Mutating a minibinder against ribosomal protein bS16

The target is small ribosomal subunit protein bS16.

Target sequence: MVKIRLARGGAKKKPFYSIVATDSRKRRDSAYIERIGYFNPVARGQEVRLTIEEDRLEYWTSKGAQTTDRVKQLIKEFRDPSIREKRVAAQQMRAEAVAKKLAAEAKAKADEEAAAAAAEAEAKEATKAEAESATEEAPTEEEKPTE

Starting binder sequence: DIRRLIRRIRRLIRKIRKLIKYIEKNADDEDDDKQEEAFEKIRFAKLLIKYLTRLIKILKRLIKKLRHHHHH

Computed backbone of the complex, before any changes:
Amino acid sequence: MVKIRLARGGAKKKPFYSIVATDSRKRRDSAYIERIGYFNPVARGQEVRLTIEEDRLEYWTSKGAQTTDRVKQLIKEFRDPSIREKRVAAQQMRAEAVAKKLAAEAKAKADEEAAAAAAEAEAKEATKAEAESATEEAPTEEEKPTE
Amino acid sequence: DIRRLIRRIRRLIRKIRKLIKYIEKNADDEDDDKQEEAFEKIRFAKLLIKYLTRLIKILKRLIKKLRHHHHH
Repeated sequence: MVKIRLARGGAKKKPFYSIVATDSRKRRDSAYIERIGYFNPVARGQEVRLTIEEDRLEYWTSKGAQTTDRVKQLIKEFRDPSIREKRVAAQQMRAEAVAKKLAAEAKAKADEEAAAAAAEAEAKEATKAEAESATEEAPTEEEKPTE
Repeated sequence: DIRRLIRRIRRLIRKIRKLIKYIEKNADDEDDDKQEEAFEKIRFAKLLIKYLTRLIKILKRLIKKLRHHHHH
């Protein structure tokens, strides 16, 4: 059974993947039958990110080869670059939405704290006003009966 | 208050960094397709940290403005 999958090369911090046809019964680090492309997830500038030899892909799939889910996605992105562009944009929008939600929470908490401070200040003024009124209307002393 | 929120955001960044380290450590045990998927998740997590760090800087500037306005 032939399987089309990624095979990692490159350095530990600089990953580089070959897209390979392999015998699915063999160990994943065994020699592959054919390399039909590559994927450089950290490609910069003019570096080619993704290349697939489509006639080799069609040959193996016509022979019943199965592709992994990740390779299926890469094939779609190779044939239509807007798919990746939309996915990256959606990721950026999600990250921004998280930051906006936290900023909105910050504003709500600041407003809540300001309201609490205002309510405390009003309570202190009300207590002061009541004490002044009580003193004027009840000048007699209260005796503590406990002894 | 805003300072307490900054501390919460820093705590969240630390949790995300711990998650990144966990994913990196376990990625060596995955097949190559799943390893590459894990690295893409790490790249997104780093983007989120970037936005959260920028938010902290904005909140610190807001605190400074409030203190300056108080002094008027």

Every structure and effect described here is computed, and none has been confirmed by experiment.

Does D1->N + R4->D in the binder strengthen or weaken the complex with the target? D1 sits just ahead of the binder's first helix, near the like charge of target E113, while R4, within that helix, has no steady partner.

Prediction: It does neither. N1 only grazes target K109 and E113, and D4 makes no lasting contact. The repulsion at this tip of the binder seems to matter little, and the starting design remains the current lead.

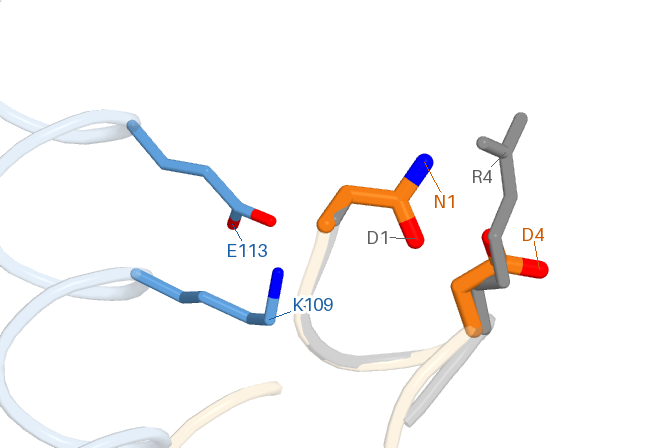
D1->N + R4->D near target K109 and E113, with the old binder laid onto the new pose, old side chains in gray, new ones in orange and target residues in blue. In every panel, a dashed line is a polar contact in that particular model; some don't hold up in repeat predictions, and the text doesn't count them.

What happens to predicted affinity when D32->F + E36->W + E40->Q is introduced into the binder's second helix? The three acids form salt bridges with target R5, R70 and R87, respectively. D32 also touches target L6, A7 and R8, and E36 lies against target L6, Y17 and F39.

Prediction: Affinity falls, and the mutant has no reliable placement on the target. Lost charge pairing or crowding by two large rings could be responsible, but neither can be singled out. The mutant is dropped.

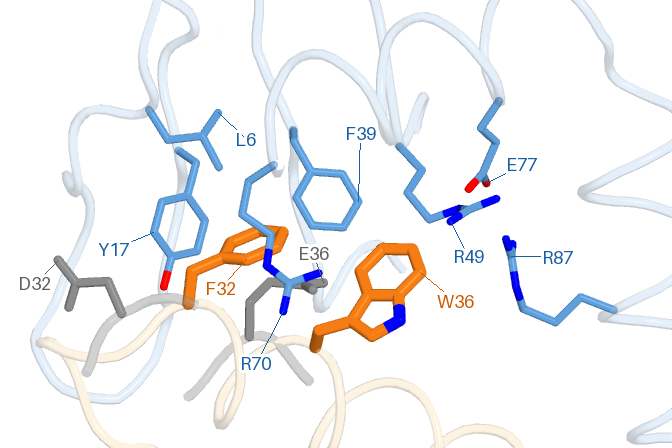
D32->F + E36->W, shown with target L6, Y17, F39 and R70.

Could D31->P + Q35->V cost the binder some of its grip? D31, in the loop between the helices, brushes target R28. Q35, in the second helix, hydrogen bonds to target R8 and Y17.

Prediction: Yes, the grip loosens, and the binder's position becomes uncertain. Valine's side chain cannot make glutamine's hydrogen bonds, a plausible cause, though proline may also distort the loop. The current lead stays.

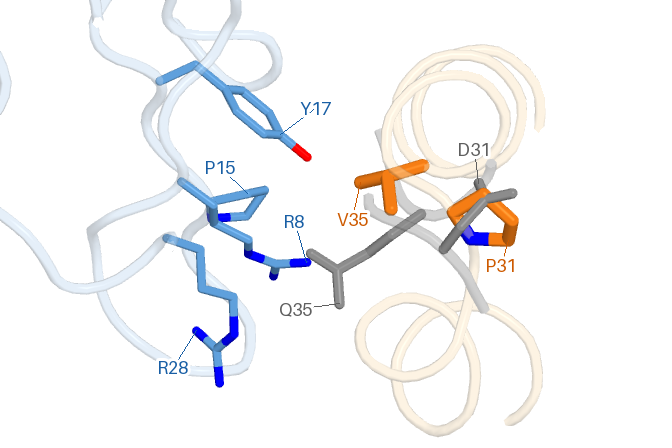
D31->P + Q35->V, shown with target R8, P15, Y17 and R28.

Does A27->F + E36->V + Y51->V strengthen or weaken the complex? A27, late in the first helix, has no regular partner. E36 rests on target L6, Y17 and F39 and pairs with R70. Y51, in the second helix, hydrogen bonds to target Q92 and lies against A95 and E96.

Prediction: It strengthens it greatly, and the mutant becomes the current lead. V36 packs against target Y17, F39 and R70, V51 meets A95 and A99, and F27 just reaches R8 and Y17. Binder D28 and E40 gain salt bridges to target R8 and R49, while binder D33 loses R5 and L6. Valine may suit the aromatic patch better than a charge does, and a smaller residue at 51 may let the helices sit closer, but the three mutations share the credit.

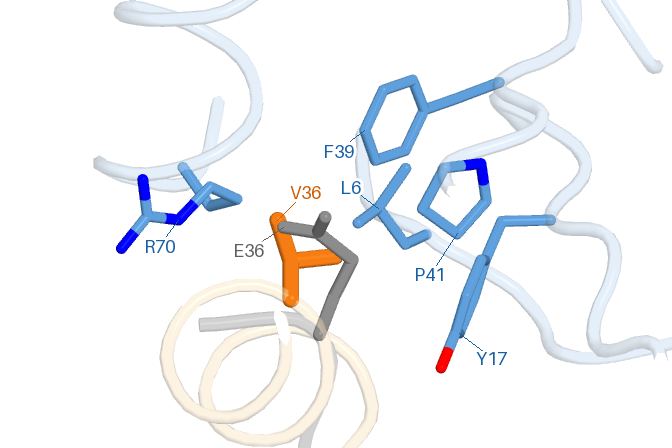
E36->V among target L6, Y17, F39, P41 and R70.

What happens to affinity with D1->S + F44->Y? In the current lead, D1 skims target K109 and E113, and F44, in the second helix, lies against target Q91 and R94.

Prediction: Affinity rises, and both mutations are kept. S1 remains peripheral, Y44 stays on target Q91, and binder L55 picks up target A99. A ring with a hydroxyl may suit these polar neighbors, although no new hydrogen bond appears and the contacts do not clearly explain the gain.

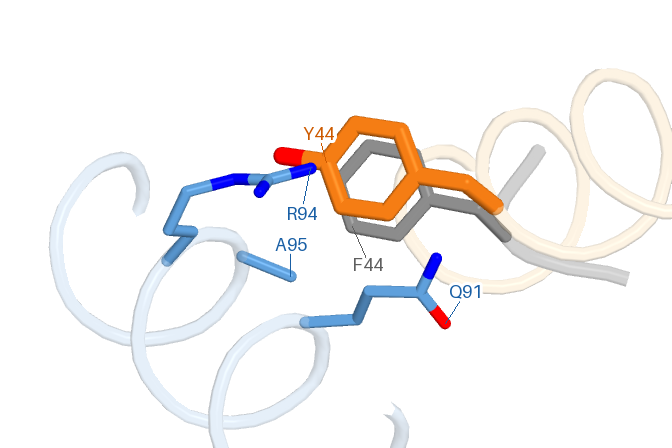
F44->Y beside target Q91, R94 and A95.

Could I2->W cost the binder some of its grip? I2, at the start of the first helix, rests on target A110.

Prediction: No, the grip stays about as before. W2 shifts to target A106 and K107, while binder I9 loses target L102 and binder L55 loses L102 and A103. The large ring appears to trade one set of contacts for another, and it is not kept.

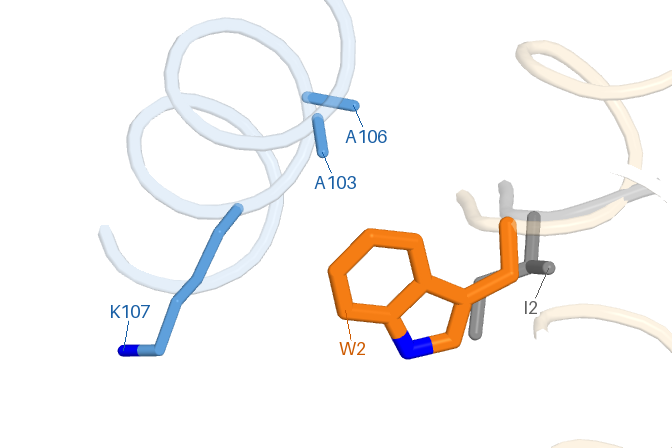
I2->W near target A103, A106 and K107, with the old binder laid onto the new pose.

Does D32->P strengthen or weaken the complex? D32 opens the binder's second helix, touching target L6, A7 and Y17 and hydrogen bonding to the backbone of target R8.

Prediction: It strengthens it, and this mutant takes over as the current lead. P32 gives up the hydrogen bond but holds on to target L6 and Y17. Binder D31 now packs against target R28, and binder Y44 against A95. Proline fits well in the first turn of a helix, so it may steady this end while offering the target a compact nonpolar surface.

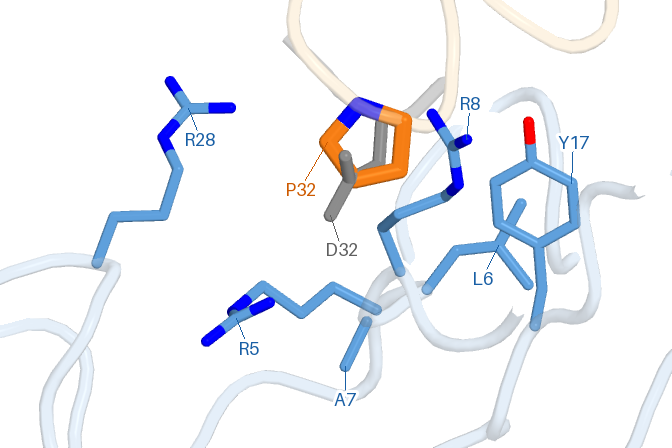
D32->P, shown with target R5, L6, A7, R8, Y17 and R28.

What happens to affinity with I2->Y + Q35->M + L47->Y? I2 contacts target A110, Q35 hydrogen bonds to target R8 and Y17, and L47, in the second helix, rests on target Q92 and A95.

Prediction: Affinity falls sharply, so the mutant is discarded. Y2 moves to target A106, and Y47 keeps leucine's partners while adding a hydrogen bond to E96. M35, however, scarcely reaches target Y17, and binder I9 loses L102. Both mutants that replace Q35 fare worse, suggesting that its hydrogen bonds matter, though neither changes it alone.

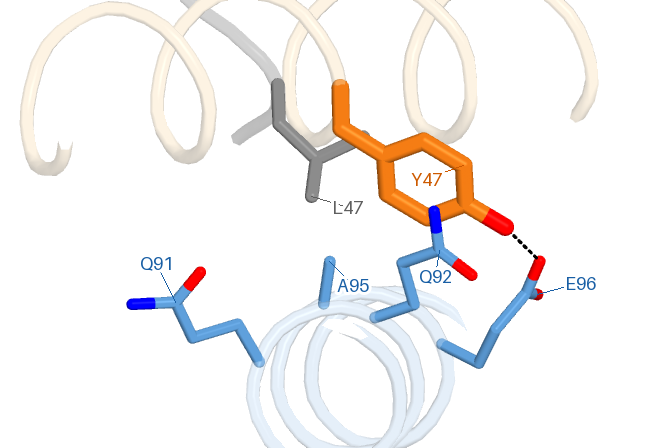
L47->Y beside target Q91, Q92, A95 and E96.

Could R8->N + E37->D + L48->H + R54->Q cost the binder some of its grip? Binder R8, in the first helix, forms a salt bridge with target E105. In the second helix, E37 grazes target R70, L48 covers A95 and V98, and R54 pairs with E96.

Prediction: Yes, the grip loosens, and the current lead stands. D37 gains a salt bridge to target R70, but N8 and Q54 have no steady partners and H48 retains only A95. Binder I9 also slips off target L102. The new charge pair probably cannot repay two lost ones and the thinner nonpolar packing.

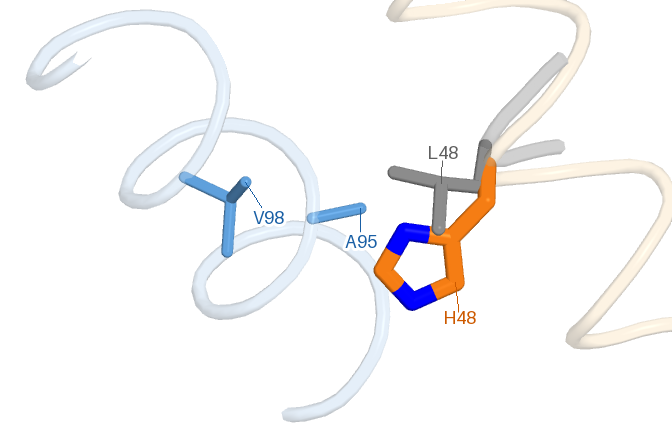
L48->H next to target A95 and V98.

Does L5->V + F39->I + R43->Q + K50->R strengthen or weaken the complex? L5, in the first helix, touches target A106. In the second, binder F39 lies on target P41 and V42, R43 hydrogen bonds to Q91 but sits near the like charge of R84, and K50 has no regular partner.

Prediction: It strengthens it, and all four mutations enter the current lead. V5 contacts target A106 and K109, I39 lies against P15 and P41, and Q43 hydrogen bonds to the backbone of P41. R50 stays unpartnered. Binder E40 now pairs with target R70, and binder L59 reaches A106. Relieved repulsion and a closer fit against the prolines are plausible reasons, though no mutation is isolated.

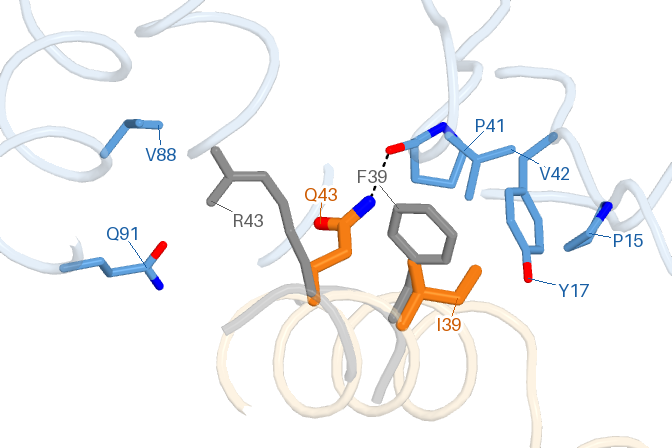
F39->I + R43->Q, shown with target P15, Y17, P41, V42 and Q91.

What happens to affinity with D28->P? D28 ends the binder's first helix and forms a salt bridge with target R8.

Prediction: Affinity holds steady. P28 has no lasting target contact, and binder P32 loses target A7. The salt bridge appears dispensable, but with nothing gained, D28 stays.

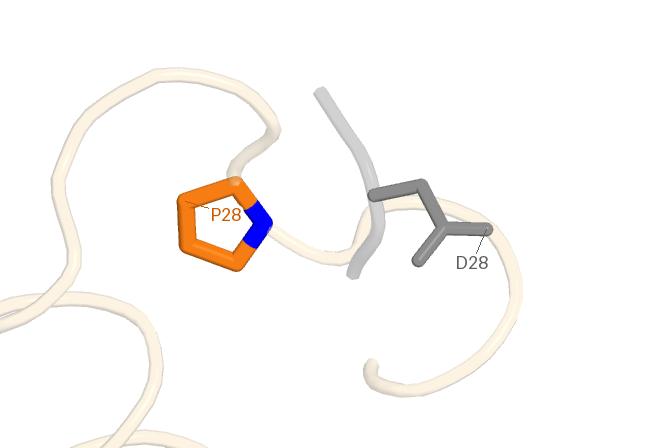
D28->P, with the old binder laid onto the new pose and no target residue close enough to draw.

Could I2->V + I39->L + Y44->I + L52->Y cost the binder some of its grip? I2 touches target A110, I39 lies on P15 and P41, and Y44 spans Q91, R94 and A95. L52, in the second helix, only brushes target V98 and L102.

Prediction: Yes, the grip loosens, and the mutant is set aside. V2 and L39 keep the same partners, and Y52 packs against target V98 and L102. I44, though, holds only Q91, and binder L48 loses V98. Losing the broad ring at 44 may be the cost, or the new ring at 52 may displace L48.

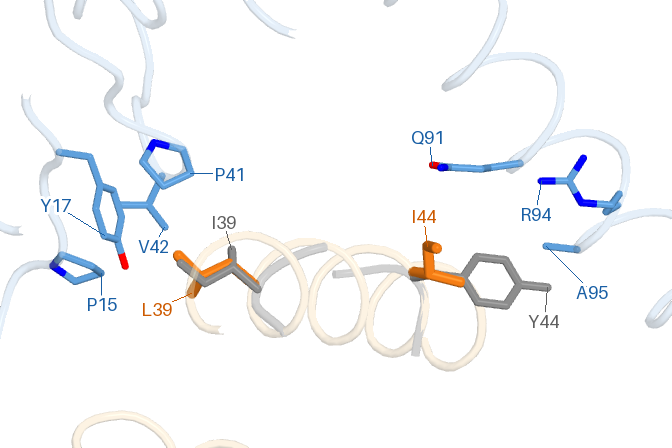
I39->L + Y44->I, shown with target P15, P41, Q91, R94 and A95.

Does I2->L + E30->M strengthen or weaken the complex? I2 rests on target A110, while E30, in the connecting loop, has no steady partner.

Prediction: It does neither, leaving the current lead unchanged. L2 reaches both target A106 and A110, binder I9 loses L102, and M30 finds nothing to hold. The small changes in packing may cancel out.

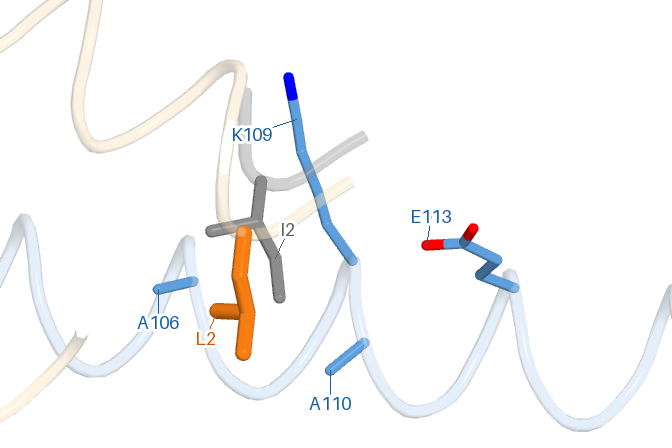
I2->L beside target A106, K109, A110 and E113.

What happens to affinity with L66->M? L66, near the end of the second helix, makes only glancing contact with target A110.

Prediction: Affinity holds steady. M66 touches the same alanine just as lightly, probably too far out for a similar side chain to matter. Leucine stays.

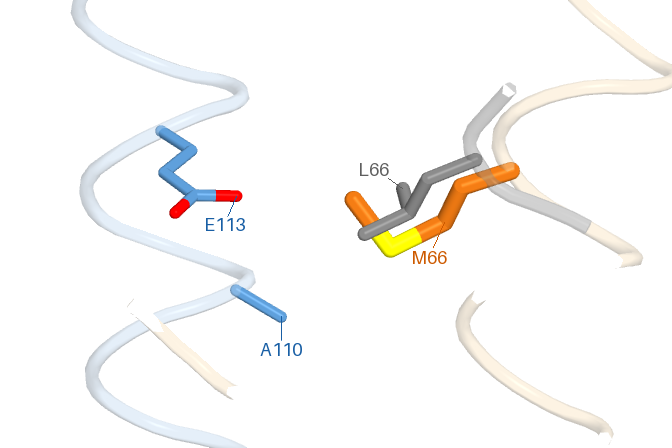
L66->M near target A110 and E113.

Could V5->L + V36->E + I39->F + Y44->F, which restores four starting residues, cost the binder some of its grip? V5 touches target A106 and K109, and V36 sits against target Y17, F39 and R70. I39 lies on target P15 and P41, and Y44 on Q91, R94 and A95.

Prediction: Yes, the grip loosens greatly, and the mutant is dropped. E36 regains its salt bridge to target R70 and binder F39 adds target V42, but L5 loses K109 and F44 loses A95. Binder Q35 also parts from target Y17, and binder Q43 loses its hydrogen bond to P41. The larger residues at 36 and 39 may push these polar neighbors out of position, though all four mutations could contribute.

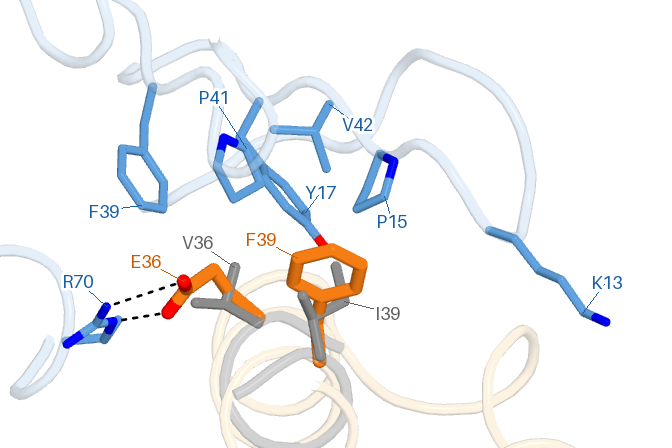
V36->E + I39->F among target P15, Y17, F39, P41, V42 and R70.

Does I2->L + R8->K + I58->E strengthen or weaken the complex? I2 contacts target A110, binder R8 pairs with target E105, and I58, in the second helix, has no regular contact.

Prediction: It does neither, so none of these is kept. L2 again adds target A106, K8 preserves the salt bridge and touches L102, and E58 stays free of the target. Either positive side chain seems adequate at position 8.

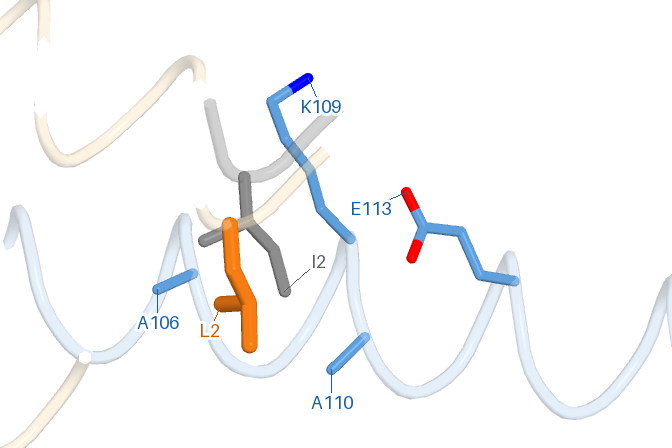
I2->L, shown with target A106, K109, A110 and E113.

What happens to affinity with V36->P? V36, early in the second helix, packs against target Y17, F39 and R70.

Prediction: Affinity holds steady, and valine is retained. P36 exchanges target Y17 for L6 and keeps F39 and R70. Binder D33 gains hydrogen bonds to target T68 and the backbone of L6, while binder E40 loses its salt bridge to R70. The site appears to accept either compact nonpolar residue.

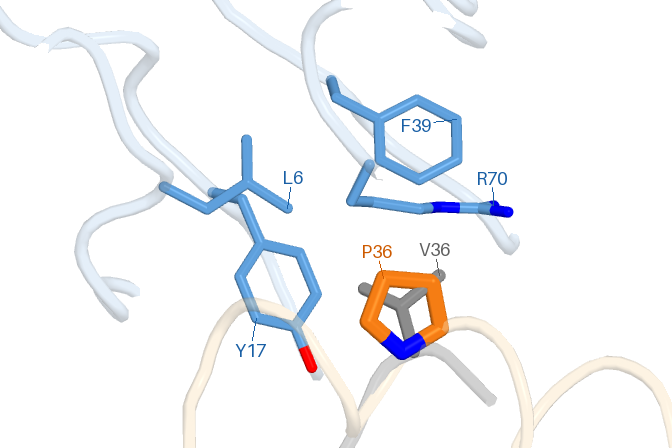
V36->P among target L6, Y17, F39 and R70.

Could E37->R + E40->K + L52->N + L66->Y cost the binder some of its grip? E37 brushes target R70, and E40 forms a salt bridge with it. L52 lightly touches target V98 and L102, and L66 skims A110.

Prediction: Yes, the grip loosens greatly, and no dependable bound arrangement emerges. Two new positive charges facing an arginine-rich surface probably repel it, although the other mutations may add to the damage. The current lead stays.

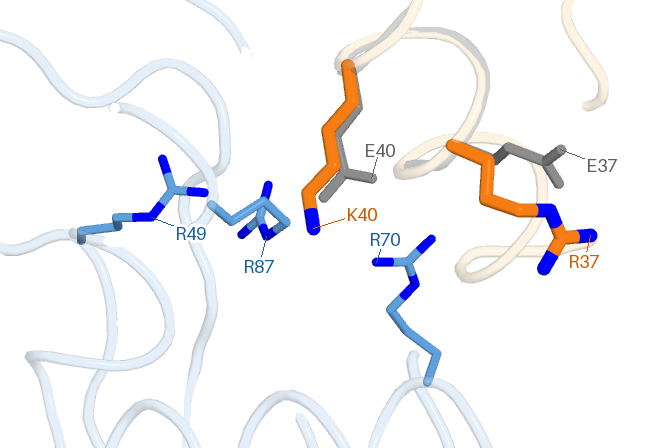
E37->R + E40->K near target R49, R70 and R87, with the mutant laid onto the earlier design's pose.

The best design overall carries D1->S + L5->V + A27->F + D32->P + E36->V + F39->I + R43->Q + F44->Y + K50->R + Y51->V. Its predicted binding is far better than the starting design's, and its interface is modelled with confidence.

Final binder sequence: SIRRVIRRIRRLIRKIRKLIKYIEKNFDDEDPDKQVEAIEKIQYAKLLIRVLTRLIKILKRLIKKLRHHHHH

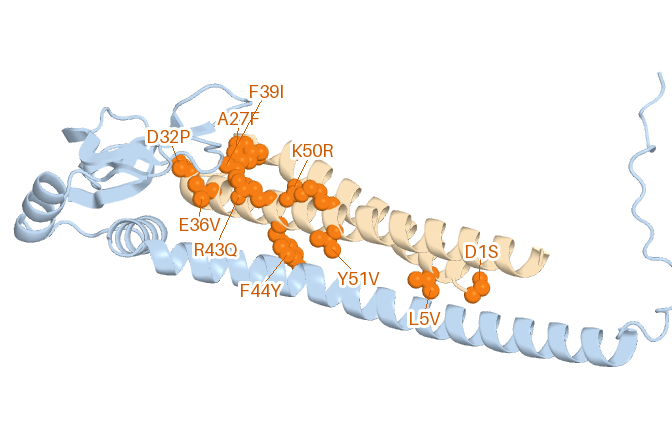
The whole final complex, with the target in pale blue, the binder in pale orange and side chains that differ from the start as orange spheres.

The predictions favor a binder whose second helix carries most of the interface. Its first turns suit compact nonpolar residues: proline at 32 against target L6 and Y17, valine or proline at 36 against target F39 and R70, and isoleucine at 39 against target P15 and P41. Glutamines at 35 and 43 supply hydrogen bonds to target R8, Y17 and the backbone of P41, and an acid at 40 faces target R70.

Along the target's alanine-rich helix, the predictions favor tyrosine at binder position 44 and aliphatic residues at 47, 48, 51, 55 and 59. The binder's first helix adds nonpolar contacts from 5 and 9 and a positive charge at 8 for target E105. Binder positions 2, 28, 30, 58 and 66 look more forgiving.

The changes to avoid, judged from mutants with several mutations each, are large rings at binder positions 32 and 36, a return to glutamate at 36, loss of the glutamine at 35, and positive charges at 37 and 40. An added salt bridge is no guarantee of better predicted binding, especially when it comes at the expense of neighboring contacts.